A tryptophan, the first of an adjacent pair, marks this site on the pathogenicity locus protein from Trichococcus. The sequence shown may be a single domain of that protein, and the binder was a 91-residue minibinder.

Target sequence: MNDLQKIPGVGPKMAADLQFLGINRIEDLRDKDPMELYERLCRMTGHRQDPCVLYVFRCAVYYATEKNPEPDKLKWWNWKTEAEPVLSCQKKGDDGNPKKG

Starting binder: GNLLNVYDPEFQRYVNFFRERLPEFAEMMIDLMRRGEDPRETAREFRFFFNFLIRNEEDEDSPEFFRIMRNFRRFMRWFLRRFGIDERFLQ

The two are predicted to dock like this:
């Protein structure tokens, strides 16, 4: 079993997609923007990917970053509409002016 | 309100079927039924999430794949009819 497959929603196919994006270990996700990953995958395949791929990527970055994850946030289908404050802090660092959402 | 009923015996039969074959979808079915406010949107979510999960099935000719697909179609038909939604809504 690929180590990436420990991530919620990531099976063999999604793990291969992540590896094409340069993600070989769970830790590689910690400084990544889920939307950027999604958009790169769309460009690499030449097709718009299923929106659920973006939701899985959002959950995956949270999984890789959060030390004490909330159980409901490990359900990738809960990531369809919202950026979490943790992601905003990790994305922008600690300058105190995170992106909206 | 509580428009959707997660305790419906027929819904639970479908959940039990998927729990053995596609466990993430079974969990998702329960979550969507509990938090859903609009049956039309809930039906769209069932289809979107199921289509995503089933795309990873390796043997599309297996008896198990056909059983999963048949039960999803029956579940969706049951759901749409229960809430008075035209089956063409999801086409």

At the start, binder helices 3 and 4 lay against that tryptophan, the target's W76, and its neighbour W77. Every structure and binding outcome here was computed rather than measured.

## Mutant 1: positions 32 and 53

The edits were L32→F + L53→F. Binder L32, in helix 3, had no lasting target contact, while L53, in helix 4, lay against target W76. Relative to the starting design, the pair made the predicted interaction stronger, and this became the running best.

F32 reached target W77 and F53 kept the W76 contact. Aromatic rings plausibly covered the tryptophans better than leucines, though neither edit was tested alone.

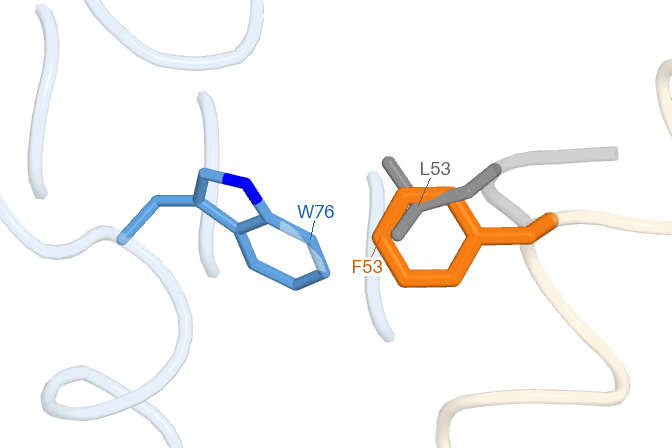
L53→F beside target W76, with the old side chain gray, the new one orange and target residues blue. In every panel, a dashed line is a polar contact in that particular model; the description keeps to bonds found in a majority of the models.

## Mutant 2: positions 47 and 66

In R47→M + F66→R, neither original residue, in binder helices 4 and 5, held a steady contact with the target. The variant was predicted to associate about as readily as the running best and was not kept. The replacements made no lasting contacts either, which probably explains the indifference.

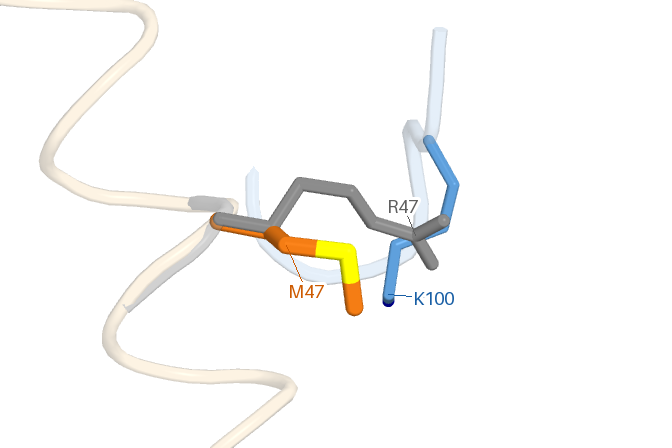
R47→M with target K100, the old binder overlaid on the new pose.

## Mutant 3: positions 16 and 68

N16→D + I68→N changed residues in binder helices 2 and 5 that did not engage the target. According to the prediction, the binder was about as good at holding the target as before, so the running best stood. Both sites stayed off the interface, and a new contact between binder F53 and target W77 brought no evident benefit.

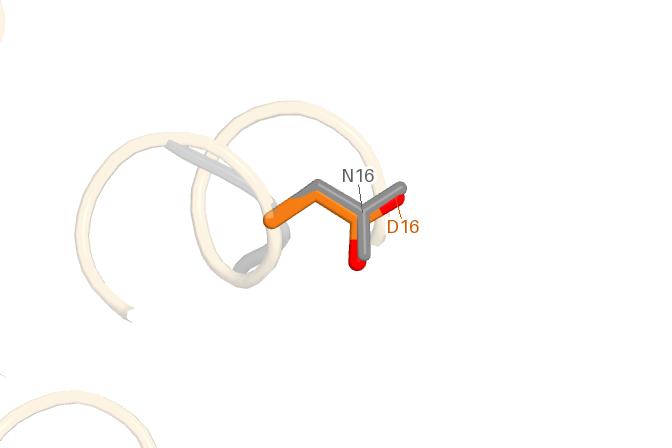
N16→D, the old binder overlaid on the new pose, with no target residue near enough to draw.

## Mutant 4: positions 24, 31 and 58

The edits were E24→N + D31→Y + E58→Y. In binder helix 3, E24 hydrogen-bonded to target W76 and rested on W77, while D31 formed a salt bridge with K75 and a hydrogen bond to W77. Loop residue E58 had no steady contact. The predicted interaction suffered badly, and the edits were dropped.

The pose shifted. N24 only grazed W77 and Y58 stayed free, while Y31 lay against target D72, K75, W77, N78 and L87, hydrogen-bonding to D72 and N78. That wider footprint apparently could not replace what the two helix 3 carboxylates had supplied.

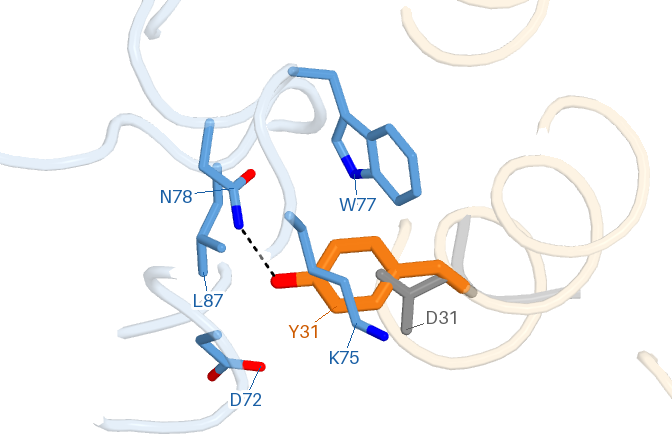
D31→Y with target D72, K75, W77, N78 and L87, the old binder overlaid on the new pose.

## Mutant 5: position 52

F52→Y added a hydroxyl to a binder helix 4 ring that sat against target D50, C52 and W76. Relative to the running best, it made the modelled interaction stronger and was carried forward.

Y52 hydrogen-bonded to the backbone of target G9 and nestled among M14, C52, V53, V56 and W76. Tyrosine seems to suit this pocket because its ring fills the nonpolar part while its hydroxyl reaches a polar backbone partner.

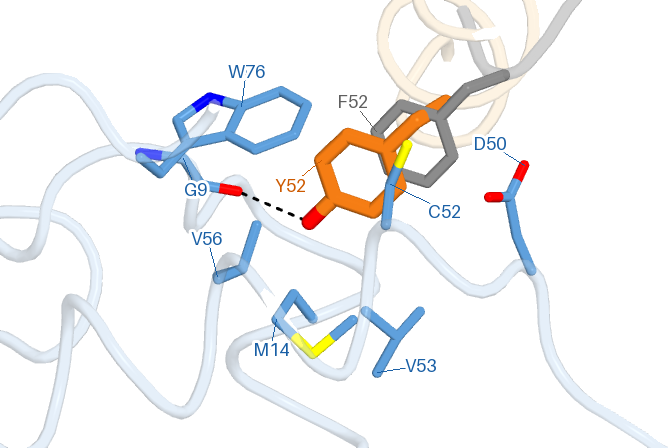
F52→Y among target G9, M14, D50, C52, V53, V56 and W76.

## Mutant 6: position 52

Y52→W replaced the binder tyrosine that occupied this pocket and bonded to target G9. The variant was predicted to associate less readily than the running best and was set aside.

W52 touched target M14, D50, C52, V53 and W76, but lost the G9 bond and the V56 contact. Extra ring area was apparently no substitute for a well-placed hydroxyl.

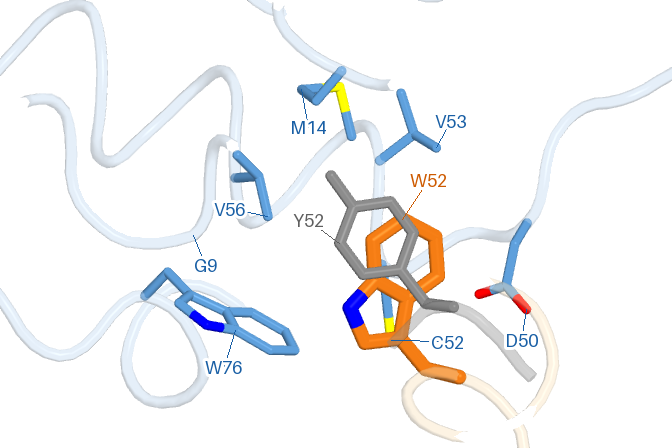
Y52→W among target G9, M14, D50, C52, V53, V56 and W76.

## Mutant 7: positions 28 and 56

In M28→G + N56→Q, binder M28 of helix 3 had rested on target W77, and loop residue N56 had brushed G9 and the stretch from G11 to M14. According to the prediction, the binder became much worse at holding the target, and the pair was discarded.

Q56 hydrogen-bonded to the target M14 backbone, but G28 hardly reached W77, and the bond from binder E24 to target W76 disappeared. Uncovering W77 and placing a flexible glycine in that helix are plausible causes, though Q56 may have contributed.

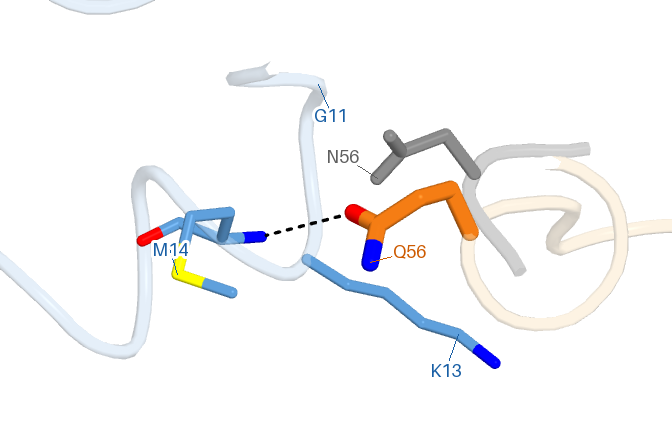
N56→Q with target G11, K13 and M14, the old binder overlaid on the new pose.

## Mutant 8: position 56

N56→D put a negative charge on the binder loop residue that skimmed target G9 and G11 to M14. The predicted interaction suffered severely, so the running best kept its asparagine.

D56 only grazed target K13. The pose moved, and binder E24 lost its hydrogen bonds to target G9 and W76. In this setting the carboxylate seemingly found no good partner, although the contacts do not show why the whole binder shifted.

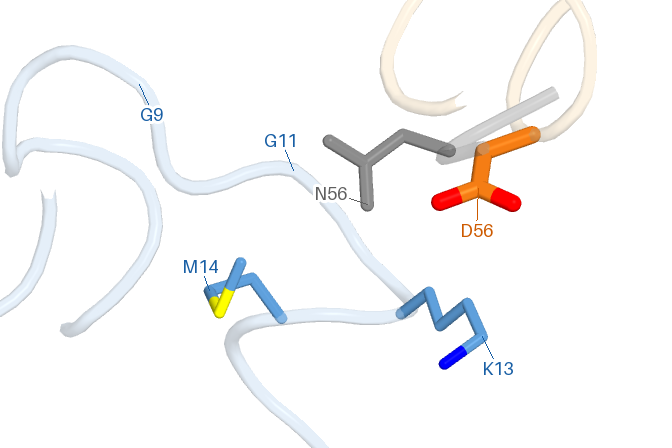
N56→D near target G9, G11, K13 and M14.

## Mutant 9: positions 35, 52 and 57

The edits were R35→E + Y52→F + E57→N. Binder R35, in helix 3, hydrogen-bonded to target N78, Y52 bonded to G9 from its pocket, and loop residue E57 lightly touched K13. Relative to the running best, the set made the computed interaction weaker and was not kept.

E35 and N57 had no steady contacts, while F52 lay on target M14, D50, C52 and W76 without the G9 bond. Losing the hydroxyl fits the result of mutant 5, but the broken link to N78 could also have mattered.

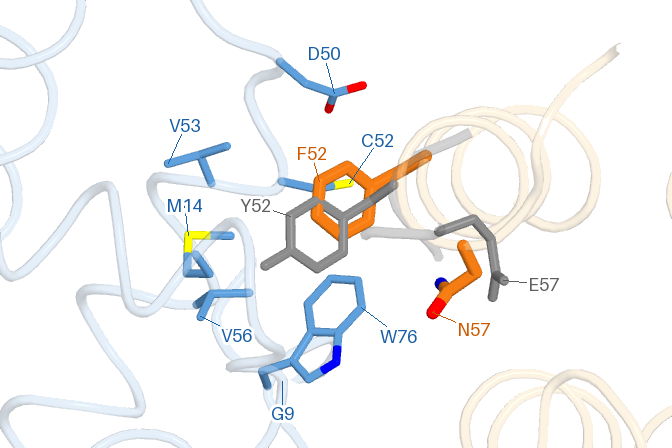
Y52→F + E57→N with target G9, M14, D50, C52, V53, V56 and W76.

## Mutant 10: positions 32 and 48

F32→Y + F48→N altered two binder rings, F32 against target W77 and helix 4's F48 against P51, C52 and Y55. The variant was predicted to associate less readily than the running best and went no further.

Y32 barely reached W77, N48 only brushed C52, and binder E24 lost its bonds to target G9 and W76. Both patches probably prefer nonpolar partners, but the cost cannot be divided between the edits.

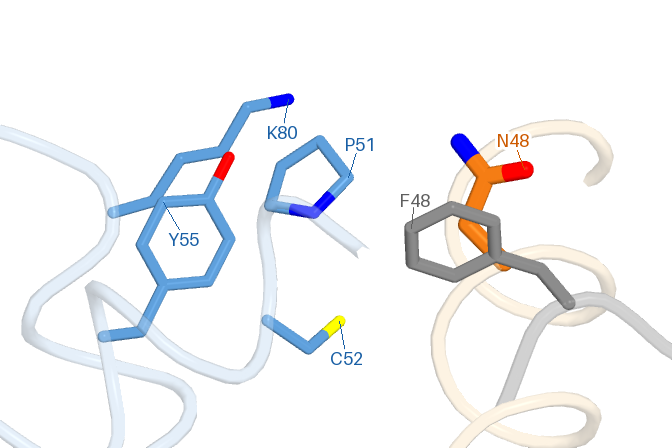
F48→N with target P51, C52, Y55 and K80.

## Mutant 11: positions 56 and 58

N56→G + E58→S trimmed the binder loop, where N56 skimmed target G9 and G11 to M14, and E58 grazed P12. According to the prediction, the binder became far worse at holding the target, and both edits were dropped.

G56 kept only a faint touch on P12, and S58 had none. The pose shifted, breaking binder E24's hydrogen bonds and the salt bridge from binder E27 to target K75. Such light loop contacts hardly explain the loss, though glycine may have loosened the loop.

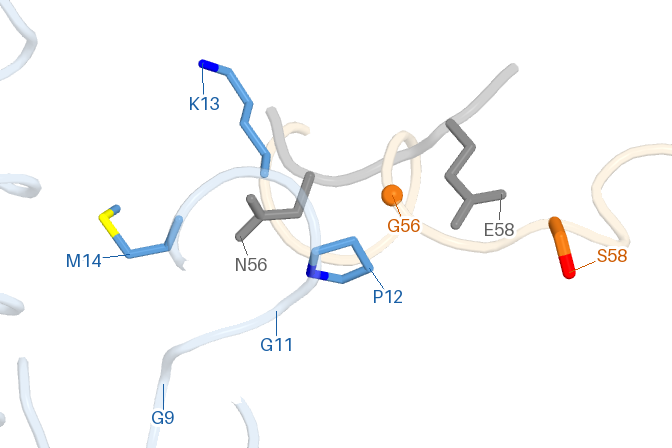
N56→G + E58→S near target G9, G11, P12, K13 and M14.

## Mutant 12: positions 45 and 52

In E45→D + Y52→N, binder E45 of helix 4 had formed a salt bridge with target K80, and Y52 had filled the pocket beside G9. The modelled interaction suffered greatly, leaving the running best unchanged.

In a shifted pose, D45 kept the salt bridge and touched target W76, whereas N52 merely grazed G9 and M14. The missing ring is the likelier cause, since asparagine is too short and polar to fill that pocket.

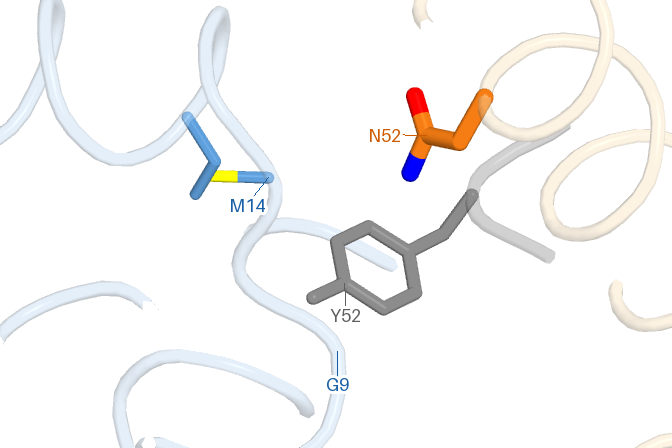
Y52→N with target G9 and M14, the old binder overlaid on the new pose.

## Mutant 13: positions 49, 53 and 56

The edits were F49→G + F53→M + N56→D. Binder F49, in helix 4, lay against target C52, Y55, W76 and W77, F53 touched W76, and N56 skimmed G9 and G11 to M14. Relative to the running best, the three made the predicted interaction stronger and were all carried forward.

G49 only brushed C52 and W76, while M53 retained W76. D56 now rested on target G11 and P12 and hydrogen-bonded to the K13 backbone. Binder E45 gained a hydrogen bond to target Y55, and binder E41 a salt bridge with K80. Removing the ring may have let helix 4 seat differently, giving D56 the partners it lacked in mutant 8.

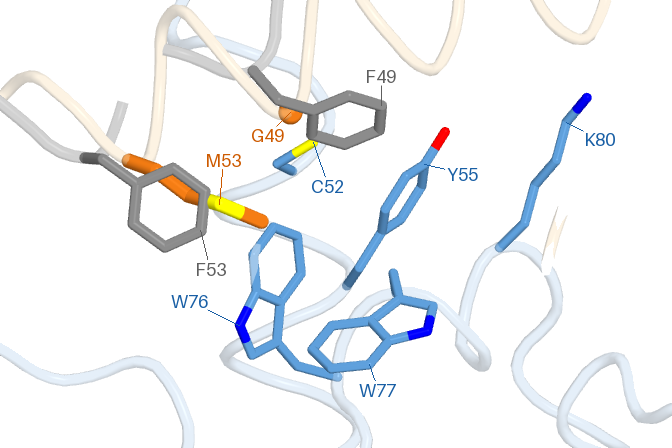
F49→G + F53→M with target C52, Y55, W76, W77 and K80.

## Mutant 14: position 49

G49→F restored the ring where the binder's glycine scarcely touched target C52 and W76. The variant was predicted to associate less readily than the running best, so glycine stayed.

F49 contacted target C52, Y55, W76, W77 and K80, but the pose shifted and the new E45 and E41 links to target Y55 and K80 vanished. This single edit showed that glycine was preferred alongside M53 and D56, probably because the ring obstructed a better overall fit.

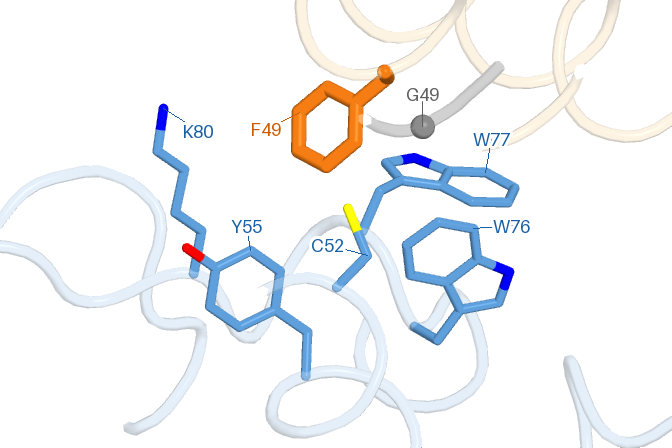
G49→F with target C52, Y55, W76, W77 and K80.

## Mutant 15: positions 2, 52 and 57

In N2→P + Y52→F + E57→N, binder N2 (helix 1) and E57 had no steady contacts, while Y52 held its pocket and the bond to target G9. According to the prediction, the binder became much worse at holding the target, and the set was rejected.

P2 and N57 stayed off the interface. F52 kept the pocket contacts but not the G9 bond, and binder E45 let go of target Y55. This again points to the hydroxyl, although the other edits may have added to the loss.

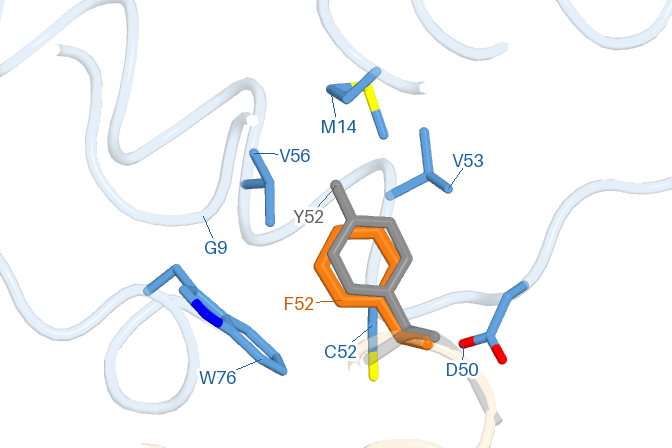
Y52→F among target G9, M14, D50, C52, V53, V56 and W76.

## Mutant 16: position 27

E27→D shortened a binder helix 3 side chain that leaned on target W77. The predicted interaction was essentially unaffected, and E27 was retained. D27 made the same contact, suggesting that either length served.

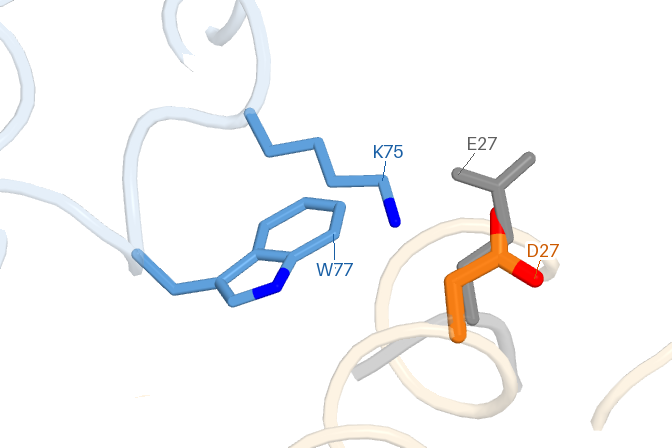
E27→D with target K75 and W77.

## What the target wants

The best design overall was mutant 13, which differed from the start by L32→F + F49→G + F52→Y + L53→M + N56→D. It was predicted to bind far better than the start, with a confidently modelled interface.

Final binder: GNLLNVYDPEFQRYVNFFRERLPEFAEMMIDFMRRGEDPRETAREFRFGFNYMIRDEEDEDSPEFFRIMRNFRRFMRWFLRRFGIDERFLQ

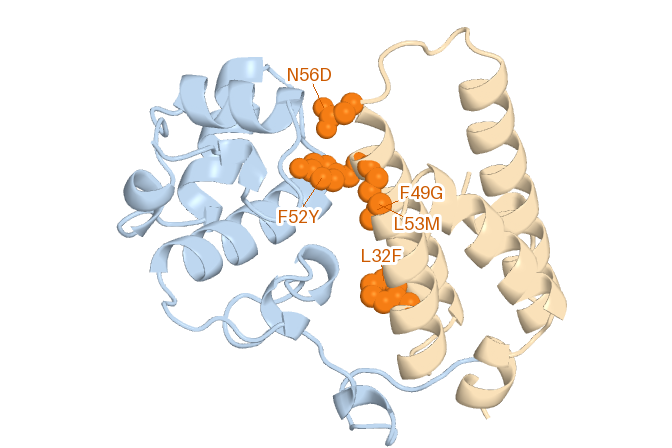
The final complex, with the target pale blue, the binder pale orange and side chains that differ from the start as orange spheres.

The predictions most clearly favor tyrosine at binder position 52, with its ring among target M14, C52, V53, V56 and W76 and its hydroxyl on the G9 backbone. They also favor glycine at binder 49, at least in the company of M53 and D56.

The favored designs cover nonpolar surface with nonpolar side chains: binder M28 and F32 on target W77, M53 on W76, and F48 by P51. Around these, binder acids E24 and D31 engage target W76, W77 and K75, while E41 and E45 pair with K80. Binder R35 bonds to target N78, and R55 to K13 and D17. Many of these were changed only in groups or never, so their individual worth is uncertain.

The predictions argue against phenylalanine, tryptophan or asparagine at binder 52, against stripping side chains from 28 or 48, and against giving up the acids at 24 and 31. Aspartate at 56 is favored only together with the accompanying helix 4 edits, and should be avoided as a lone change.